The target is a DUF433 domain-containing protein from Bacteroidota.

Target sequence: MDIRDFISADKDTLSGQTVFKGTRVPVESMFDHLEAGIPLNEFLEDFPTVSKEQAIAVLEWANKTLNTKTLDAYYATVA

Starting antibody Fv, with each chain numbered sequentially: VH: QVQLVQSGAEVKKPGASVKVSCKAFGYIFTLFYIHWVRQAPGQGLEWVGWIYPKYGETNYAQKFQGRVTMTRDTSISTAYMELSRLRSDDTAVYYCARAPSMPSPGSIWGQGTMVTVSS VL: DIQMTQSPSSVSASVGDRVTIACRASESIEDYLNWYQQRPGKAPQLLIYAASRLQSGVPSRFSGSGSGTDFTLTINSLQPEDFATYYCQQGDSLTVTFGGGTKLEIK

Backbone model:
């Protein structure tokens, strides 16, 4: 999957935050909601410009990033 | 039910400051942007700025930069807007609104706070 | 800042009429445009987001269209409760800009 199909860097945002593509909703807002115990379906209802596909793609990408050889290589260099 | 309740009307003299409060109910306060929008009598809507309560990050309209401060107290789910060096043309109803996205005030608005600036 | 120009500034129409309100952005805002209704003495209420999507609970006689710089709010079969002022609002930049408003009066 190409994550750039689902997110973009919006240079019109104050912090340059990554947003869901085609929206002005920061990806961080989804993680903030999930961390607070809000179910994904409730987040999607409150942020209706974000599709379930976009949200799942970001979650899958984050999961794969954490479980790749890139993570192992990072800790090999900092040990 | 999701609701924003604002502090009561204020009468101020030119040169003073005013601080309007906006208390949130029925949702997790830190998870949504709060916008402030004002409306002078008989006039249109004018955006003042937004705050993201989780981090206290703000963005102000250029017109108000240097005169407005937006803060929050997450322990009581309350946002504040303080406007200093008041002038008669600051007379307006000031609204807070919960936004689902950063650049949009959204569907949940407070009842408004009338601020009157007169000599 | 992106300028939003609304026209007309006021319109008078009868119950059952079709009313069209225009909004023009000074530069492309794609579909990041909202429409609000404000009844006298009340806070604004969101009608339409993303140029054409109806907010929950909004009657289907309201519709929005357009993208880029030119946008339209249409009210089909005008009802007495539609007496209000209507505002467009751009949501494409870090800042928020409203149109000047259109006051709709029912004959």

All the structures and binding effects described here come from computation, not from measurement.

The first mutant is heavy P103T, in CDR-H3, where the proline rests against target Arg24. We'd expect its binding to be far stronger than the starting design's. Threonine keeps that contact, while heavy Met102 gains a backbone-to-backbone hydrogen bond with target Arg24 and heavy Tyr33 meets target Pro26. Removing the rigid proline probably lets the loop settle into a better fit. This mutant becomes the template, the design on which further mutations are made.

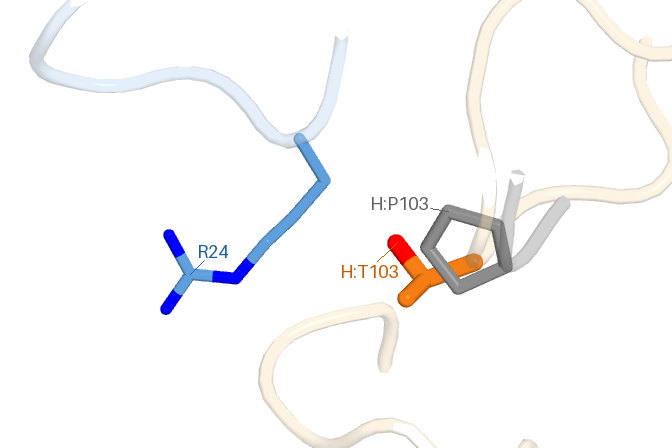
Heavy P103T beside target Arg24, with the old side chain in gray, the new one in orange and the target in blue. Each close-up shows one of several predicted models, with close polar atoms joined by dashes; a bond that most other predictions lack is treated as absent in the text.

Light L94W replaces a CDR-L3 leucine that touches target Thr13 and Leu14. The modelled interaction loses strength against the template. Tryptophan contacts target Leu14 and Ser15 and makes a backbone hydrogen bond with Thr13, but heavy Met102 loses its hold on target Arg24 and Pro26. The larger ring may shift how CDR-H3 sits.

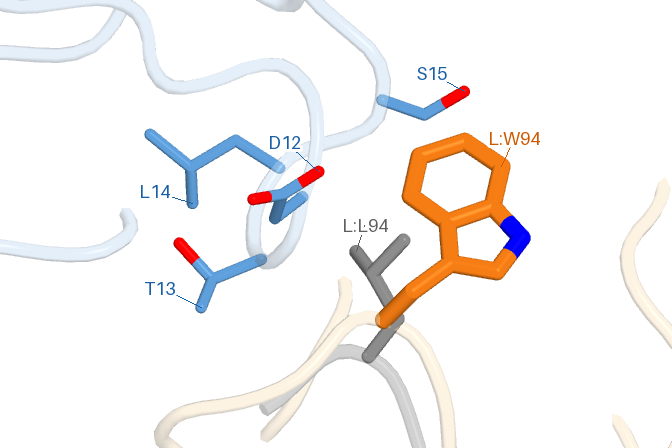
Light L94W with target Asp12, Thr13, Leu14 and Ser15.

In CDR-L2, light R53W removes an arginine that hydrogen-bonds to the backbone of target Pro48. Under this mutation, the interface is predicted to become weaker. Tryptophan finds no lasting partner, and heavy Lys54 and Met102 lose contacts too. The bulky indole may be hard to accommodate here, though the contacts don't settle the cause.

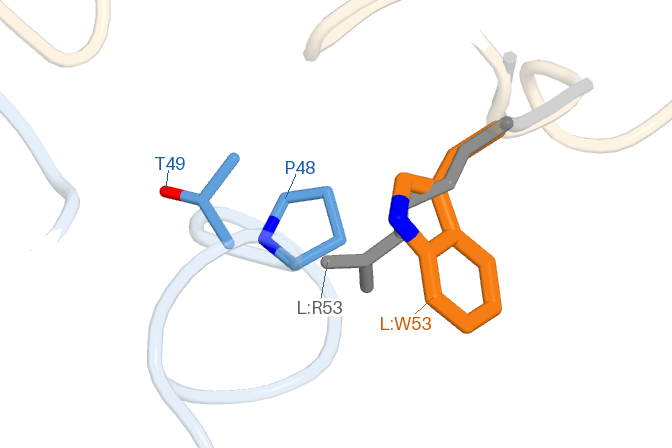
Light R53W near target Pro48 and Thr49.

Heavy M102Y changes the CDR-H3 methionine that lies against target Gln17 and Pro26 and pairs with the backbone of Arg24. By prediction, this mutant should bind far less tightly than the template. Tyrosine hydrogen-bonds to target Asp10 and leans on Arg24, giving up the earlier interactions, and heavy Tyr33 parts from target Pro26. A flexible side chain seems to suit this spot better than a broad, stiff ring.

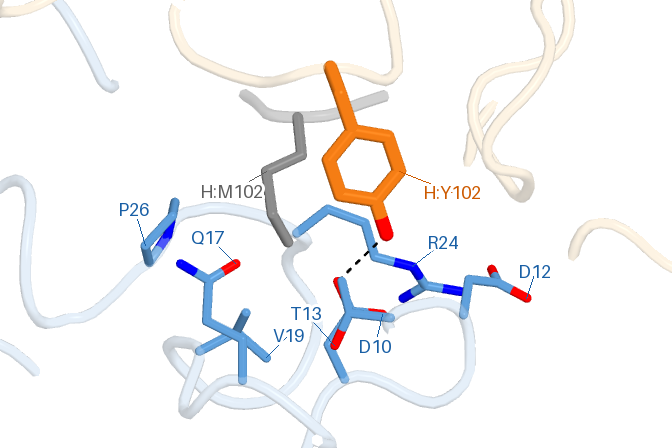
Heavy M102Y among target residues including Asp10, Gln17, Arg24 and Pro26.

Heavy Y52F, K54R and A99R come together. In CDR-H2, heavy Tyr52 hydrogen-bonds to target Asp32, and heavy Lys54 forms salt bridges with target Asp32 and Glu35. In CDR-H3, heavy Ala99 just grazes target Phe47. As far as predicted binding goes, the set is severely detrimental. No reliable bound structure emerges, so the cause is uncertain. Arginine may not fit in alanine's space, and phenylalanine lacks tyrosine's hydrogen-bonding hydroxyl.

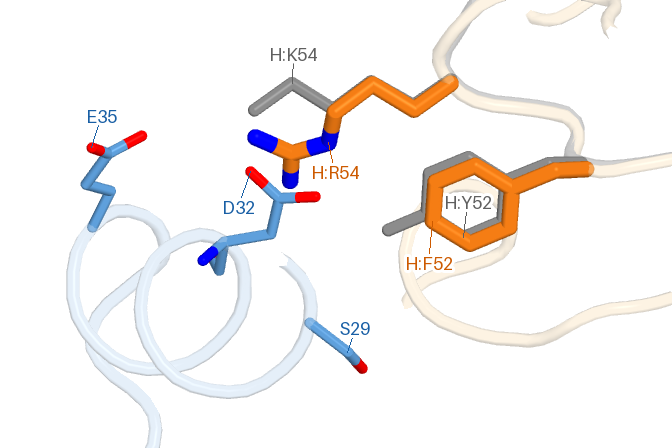
Heavy K54R and Y52F laid onto the template's pose, with target Ser29, Asp32 and Glu35.

The next mutant combines heavy F32Y, E57G and M102S. The CDR-H1 phenylalanine sits against target Asp46 and Phe47, the CDR-H2 glutamate has no stable contact, and the methionine engages target Gln17, Arg24 and Pro26. We'd expect binding to be much weaker than the template's. Tyrosine adds hydrogen bonds to target His33 and Asp46, but serine only brushes target Leu14. Lost CDR-H3 packing could outweigh the new bonds, although no mutation is tested separately.

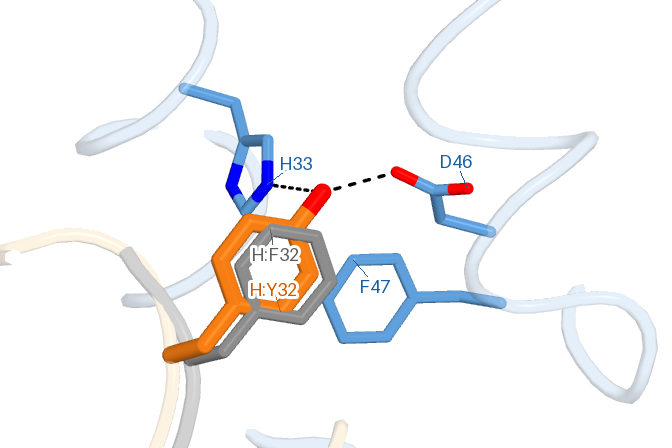
Heavy F32Y with target His33, Asp46 and Phe47.

Heavy L31Y alters a CDR-H1 leucine nestled against a target helix at Asp32, His33 and Ala36. The computed interaction loses a great deal of strength against the template. Tyrosine keeps those neighbors and bonds to the backbone of target Asp32, but heavy Ile28, Tyr52 and Lys54 each lose a contact. Fitting its polar hydroxyl against the helix may cost more than the new bond returns.

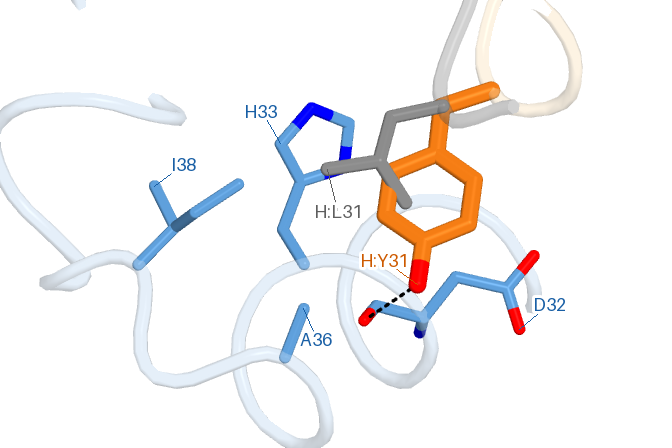
Heavy L31Y beside target Asp32, His33, Ala36 and Ile38.

Heavy L31Q and M102I are joined by light Y32A. Besides the leucine on the target helix and the methionine on target Gln17 and Pro26, this changes a CDR-L1 tyrosine that both covers and hydrogen-bonds to target Gly22, Thr23 and Arg24. The interface is predicted to become far weaker. The antibody can't be placed with confidence, so the new contacts are unknown. Disturbing three packing sites at once is plausibly too much.

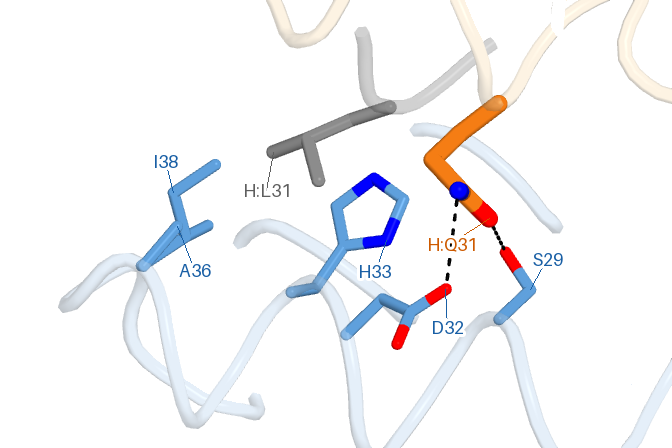
Heavy L31Q with target Ser29, Asp32, His33, Ala36 and Ile38.

Another mutant carries heavy A99G with light Y32F and T95P. The alanine skims target Phe47, the tyrosine bonds to the target's Gly22 to Arg24 stretch, and the CDR-L3 threonine has no regular partner. As modelled, this mutant should bind more tightly than the template. Light Phe32 covers the same stretch without hydrogen bonds, suggesting that the ring matters more than the hydroxyl. Heavy Tyr33 now bonds to target Gln17, heavy Pro100 meets target Phe47, and heavy Met102 trades target Arg24 and Pro26 for Leu14. Glycine and proline may reshape their loops, but the credit can't be divided. All three mutations enter the template.

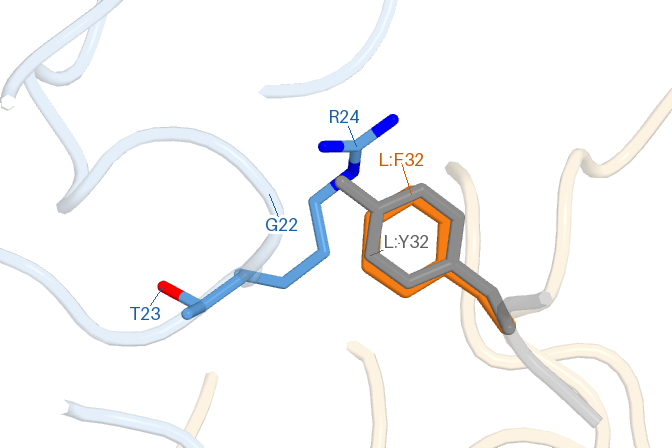
Light Y32F against target Gly22, Thr23 and Arg24.

Next come heavy Y55K, heavy S104G and light D92Y. The CDR-H2 tyrosine hydrogen-bonds to target Glu28 and Asp32, the CDR-H3 serine makes no lasting contact, and the CDR-L3 aspartate holds target Arg24 by a salt bridge and a backbone hydrogen bond. For predicted binding, the combination is about neutral, and the template stays. Lysine forms a salt bridge with target Glu28, while light Tyr92 keeps the backbone bond and lies against target Thr13 and Arg24. The exchanges may roughly balance.

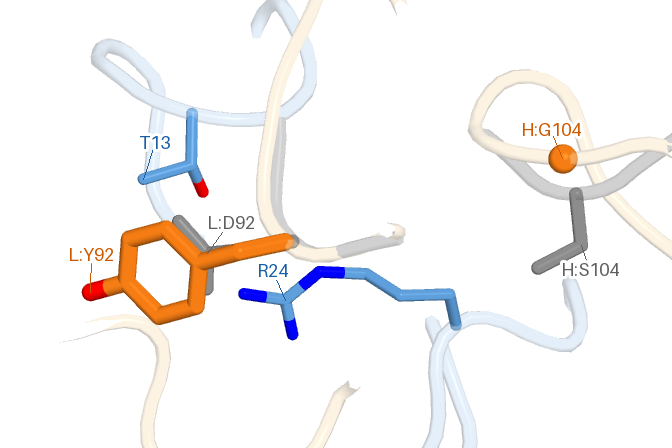
Light D92Y and heavy S104G with target Thr13 and Arg24.

Heavy S101I swaps a CDR-H3 serine that touches target Arg24. Here we'd expect weaker binding than the template's. Isoleucine reaches target Val25 as well as Arg24, but heavy Tyr33 loses touch with target Pro26. The branched side chain may crowd this target loop, so an added hydrophobic contact need not help.

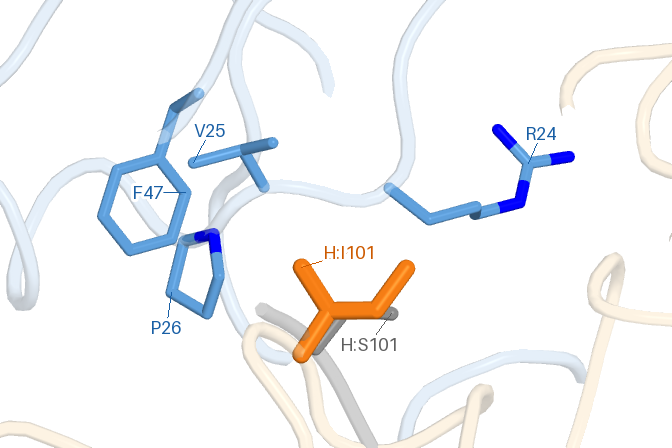
Heavy S101I near target Arg24, Val25, Pro26 and Phe47.

Heavy F32K and P100I are combined with light G91D. The phenylalanine contacts target His33, Asp46 and Phe47, the CDR-H3 proline also rests on Phe47, and the CDR-L3 glycine hardly reaches target Arg24. The modelled interaction roughly keeps the strength of the template, which is retained. Lysine preserves the ring's contacts, adding a hydrogen bond to target His33 and a salt bridge to Asp46, which also pairs with heavy Arg98. The isoleucine and the new aspartate make only glancing contact. Better charge pairing may offset looser packing.

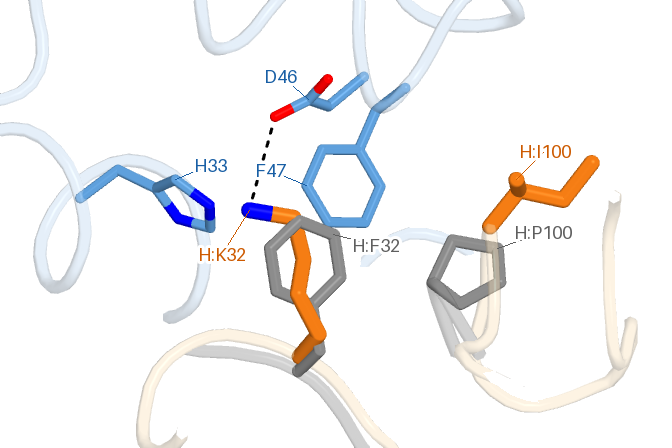
Heavy F32K and P100I with target His33, Asp46 and Phe47.

Heavy F32E, light F32E and light A50Y replace the ring on target His33, Asp46 and Phe47, the ring on target Gly22 to Arg24, and a CDR-L2 alanine at the edge of target Thr49. Under these mutations, the interface is expected to become much weaker. There is no trustworthy structure to inspect. Losing both aromatic surfaces is a plausible cause, as is placing a negative charge beside target Asp46.

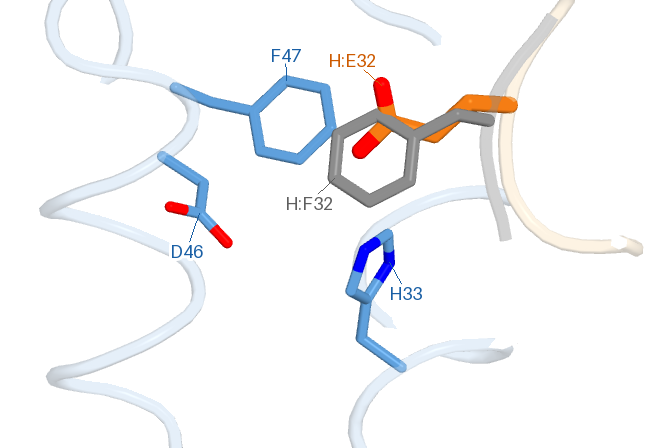
Heavy F32E beside target His33, Asp46 and Phe47.

Light R53F returns to the arginine bonded to the backbone of target Pro48. This mutant is predicted to bind about as well as the template and isn't carried forward. Phenylalanine makes no stable contact. Elsewhere, some contacts fade while salt bridges form from heavy Lys54 to target Glu28 and from light Asp92 to target Lys11. The arginine's bond looks dispensable, so tryptophan's earlier penalty may reflect its size or the different template.

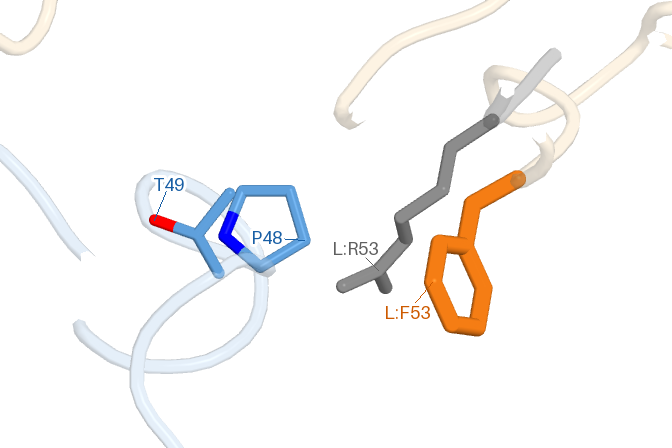
Light R53F near target Pro48 and Thr49.

Heavy L31F, heavy P100F and light R53T change the leucine on target Asp32, His33 and Ala36, the proline on target Phe47, and the arginine bonded to target Pro48. As far as computed binding goes, the trio is roughly neutral, leaving the template unchanged. Heavy Phe31 extends to target Ile38 and bonds through its backbone to target Ser29, heavy Phe100 moves onto target Pro48, and the threonine has no steady partner. These gains may offset hydrogen bonds lost by heavy Tyr33 and Tyr52. At heavy position 31, a ring without a hydroxyl seems tolerable, at least in this company.

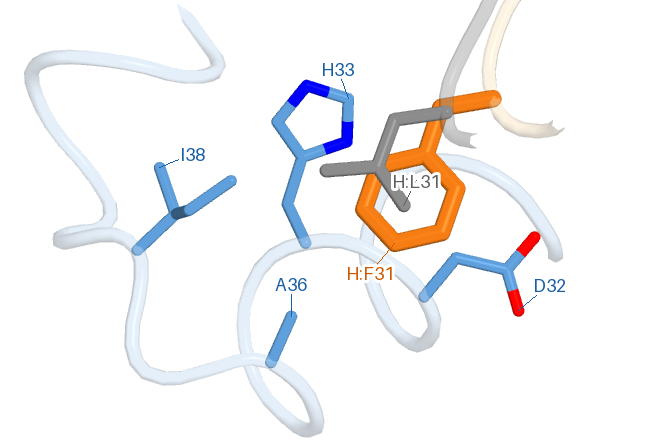
Heavy L31F with target Asp32, His33, Ala36 and Ile38.

Heavy F29L changes a CDR-H1 phenylalanine that has no persistent contact with the target. We'd expect binding to be stronger than the template's. Leucine makes no such contact either. Heavy Lys54 gains a salt bridge with target Glu28, while heavy Ile28, Leu31 and Tyr33 lose some packing. The contacts don't clearly explain the gain, though a smaller side chain might let the loop sit differently. The mutation joins the template.

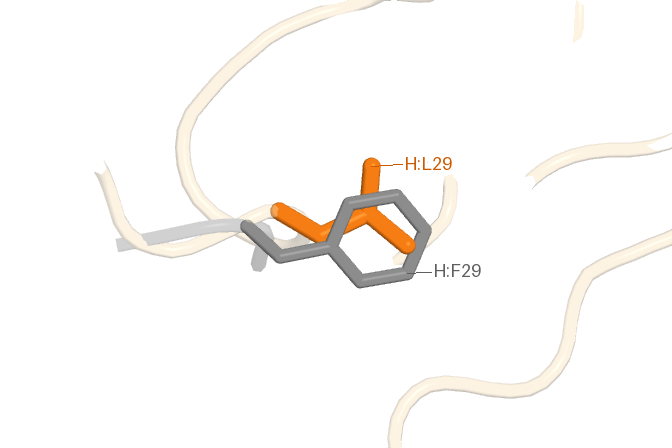
Heavy F29L, with no target residue close enough to be drawn.

Light D92Y now appears alone, replacing the aspartate that makes a salt bridge and a backbone hydrogen bond with target Arg24. The predicted interaction keeps about the strength of the template, which stays as it is. Tyrosine retains the backbone bond and touches target Thr13, which perhaps compensates for the missing charge pair.

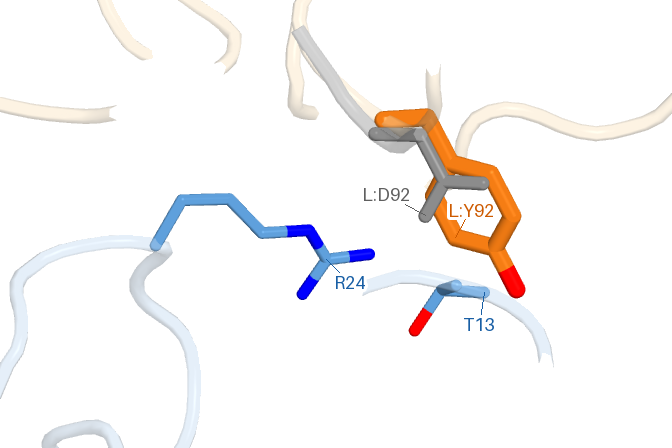
Light D92Y beside target Thr13 and Arg24.

The best design overall carries heavy F29L, A99G and P103T with light Y32F and T95P, and is predicted to bind far more strongly than the starting antibody.

Final sequence: VH: QVQLVQSGAEVKKPGASVKVSCKAFGYILTLFYIHWVRQAPGQGLEWVGWIYPKYGETNYAQKFQGRVTMTRDTSISTAYMELSRLRSDDTAVYYCARGPSMTSPGSIWGQGTMVTVSS VL: DIQMTQSPSSVSASVGDRVTIACRASESIEDFLNWYQQRPGKAPQLLIYAASRLQSGVPSRFSGSGSGTDFTLTINSLQPEDFATYYCQQGDSLPVTFGGGTKLEIK

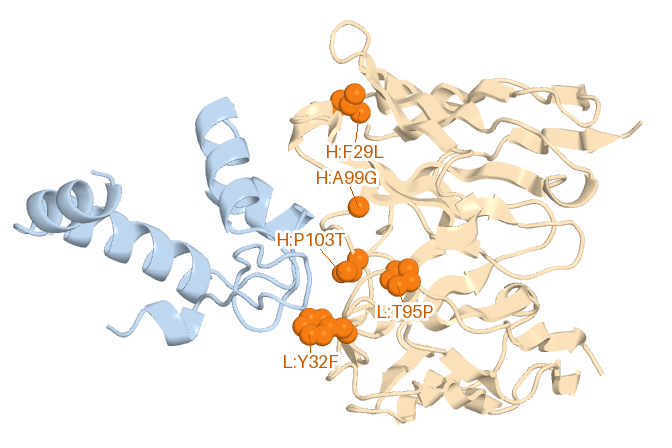
The whole final complex, with the target in pale blue, the binder in pale orange and the side chains that differ from the start as orange spheres.

The predictions favor a binder that meets the target's acidic helical surface with positive charge and hydrogen-bond donors: heavy Lys54 and Tyr55 at target Glu28 and Asp32. Beside them, heavy position 31 prefers a nonpolar side chain such as leucine. Heavy Phe32 and Pro100 cover target Phe47, with lysine at heavy 32 tolerated in one combination.

Along the target's loops, the modelled interface rests on an aromatic ring at light 32 over target Gly22 to Arg24, a flexible methionine at heavy 102, heavy Tyr33 bonded to target Gln17, and light Tyr49 on target Pro48 and Thr49. Light 53 and 92 allow some variety. Loop shape also appears to matter, favoring threonine over proline at heavy 103, leucine at heavy 29 and a small serine at heavy 101.

The predictions disfavor tyrosine at heavy 31 or 102, isoleucine at heavy 101, tryptophan at light 53 or 94, and combinations that strip the ring from light 32 or set an acidic side chain against target Asp46.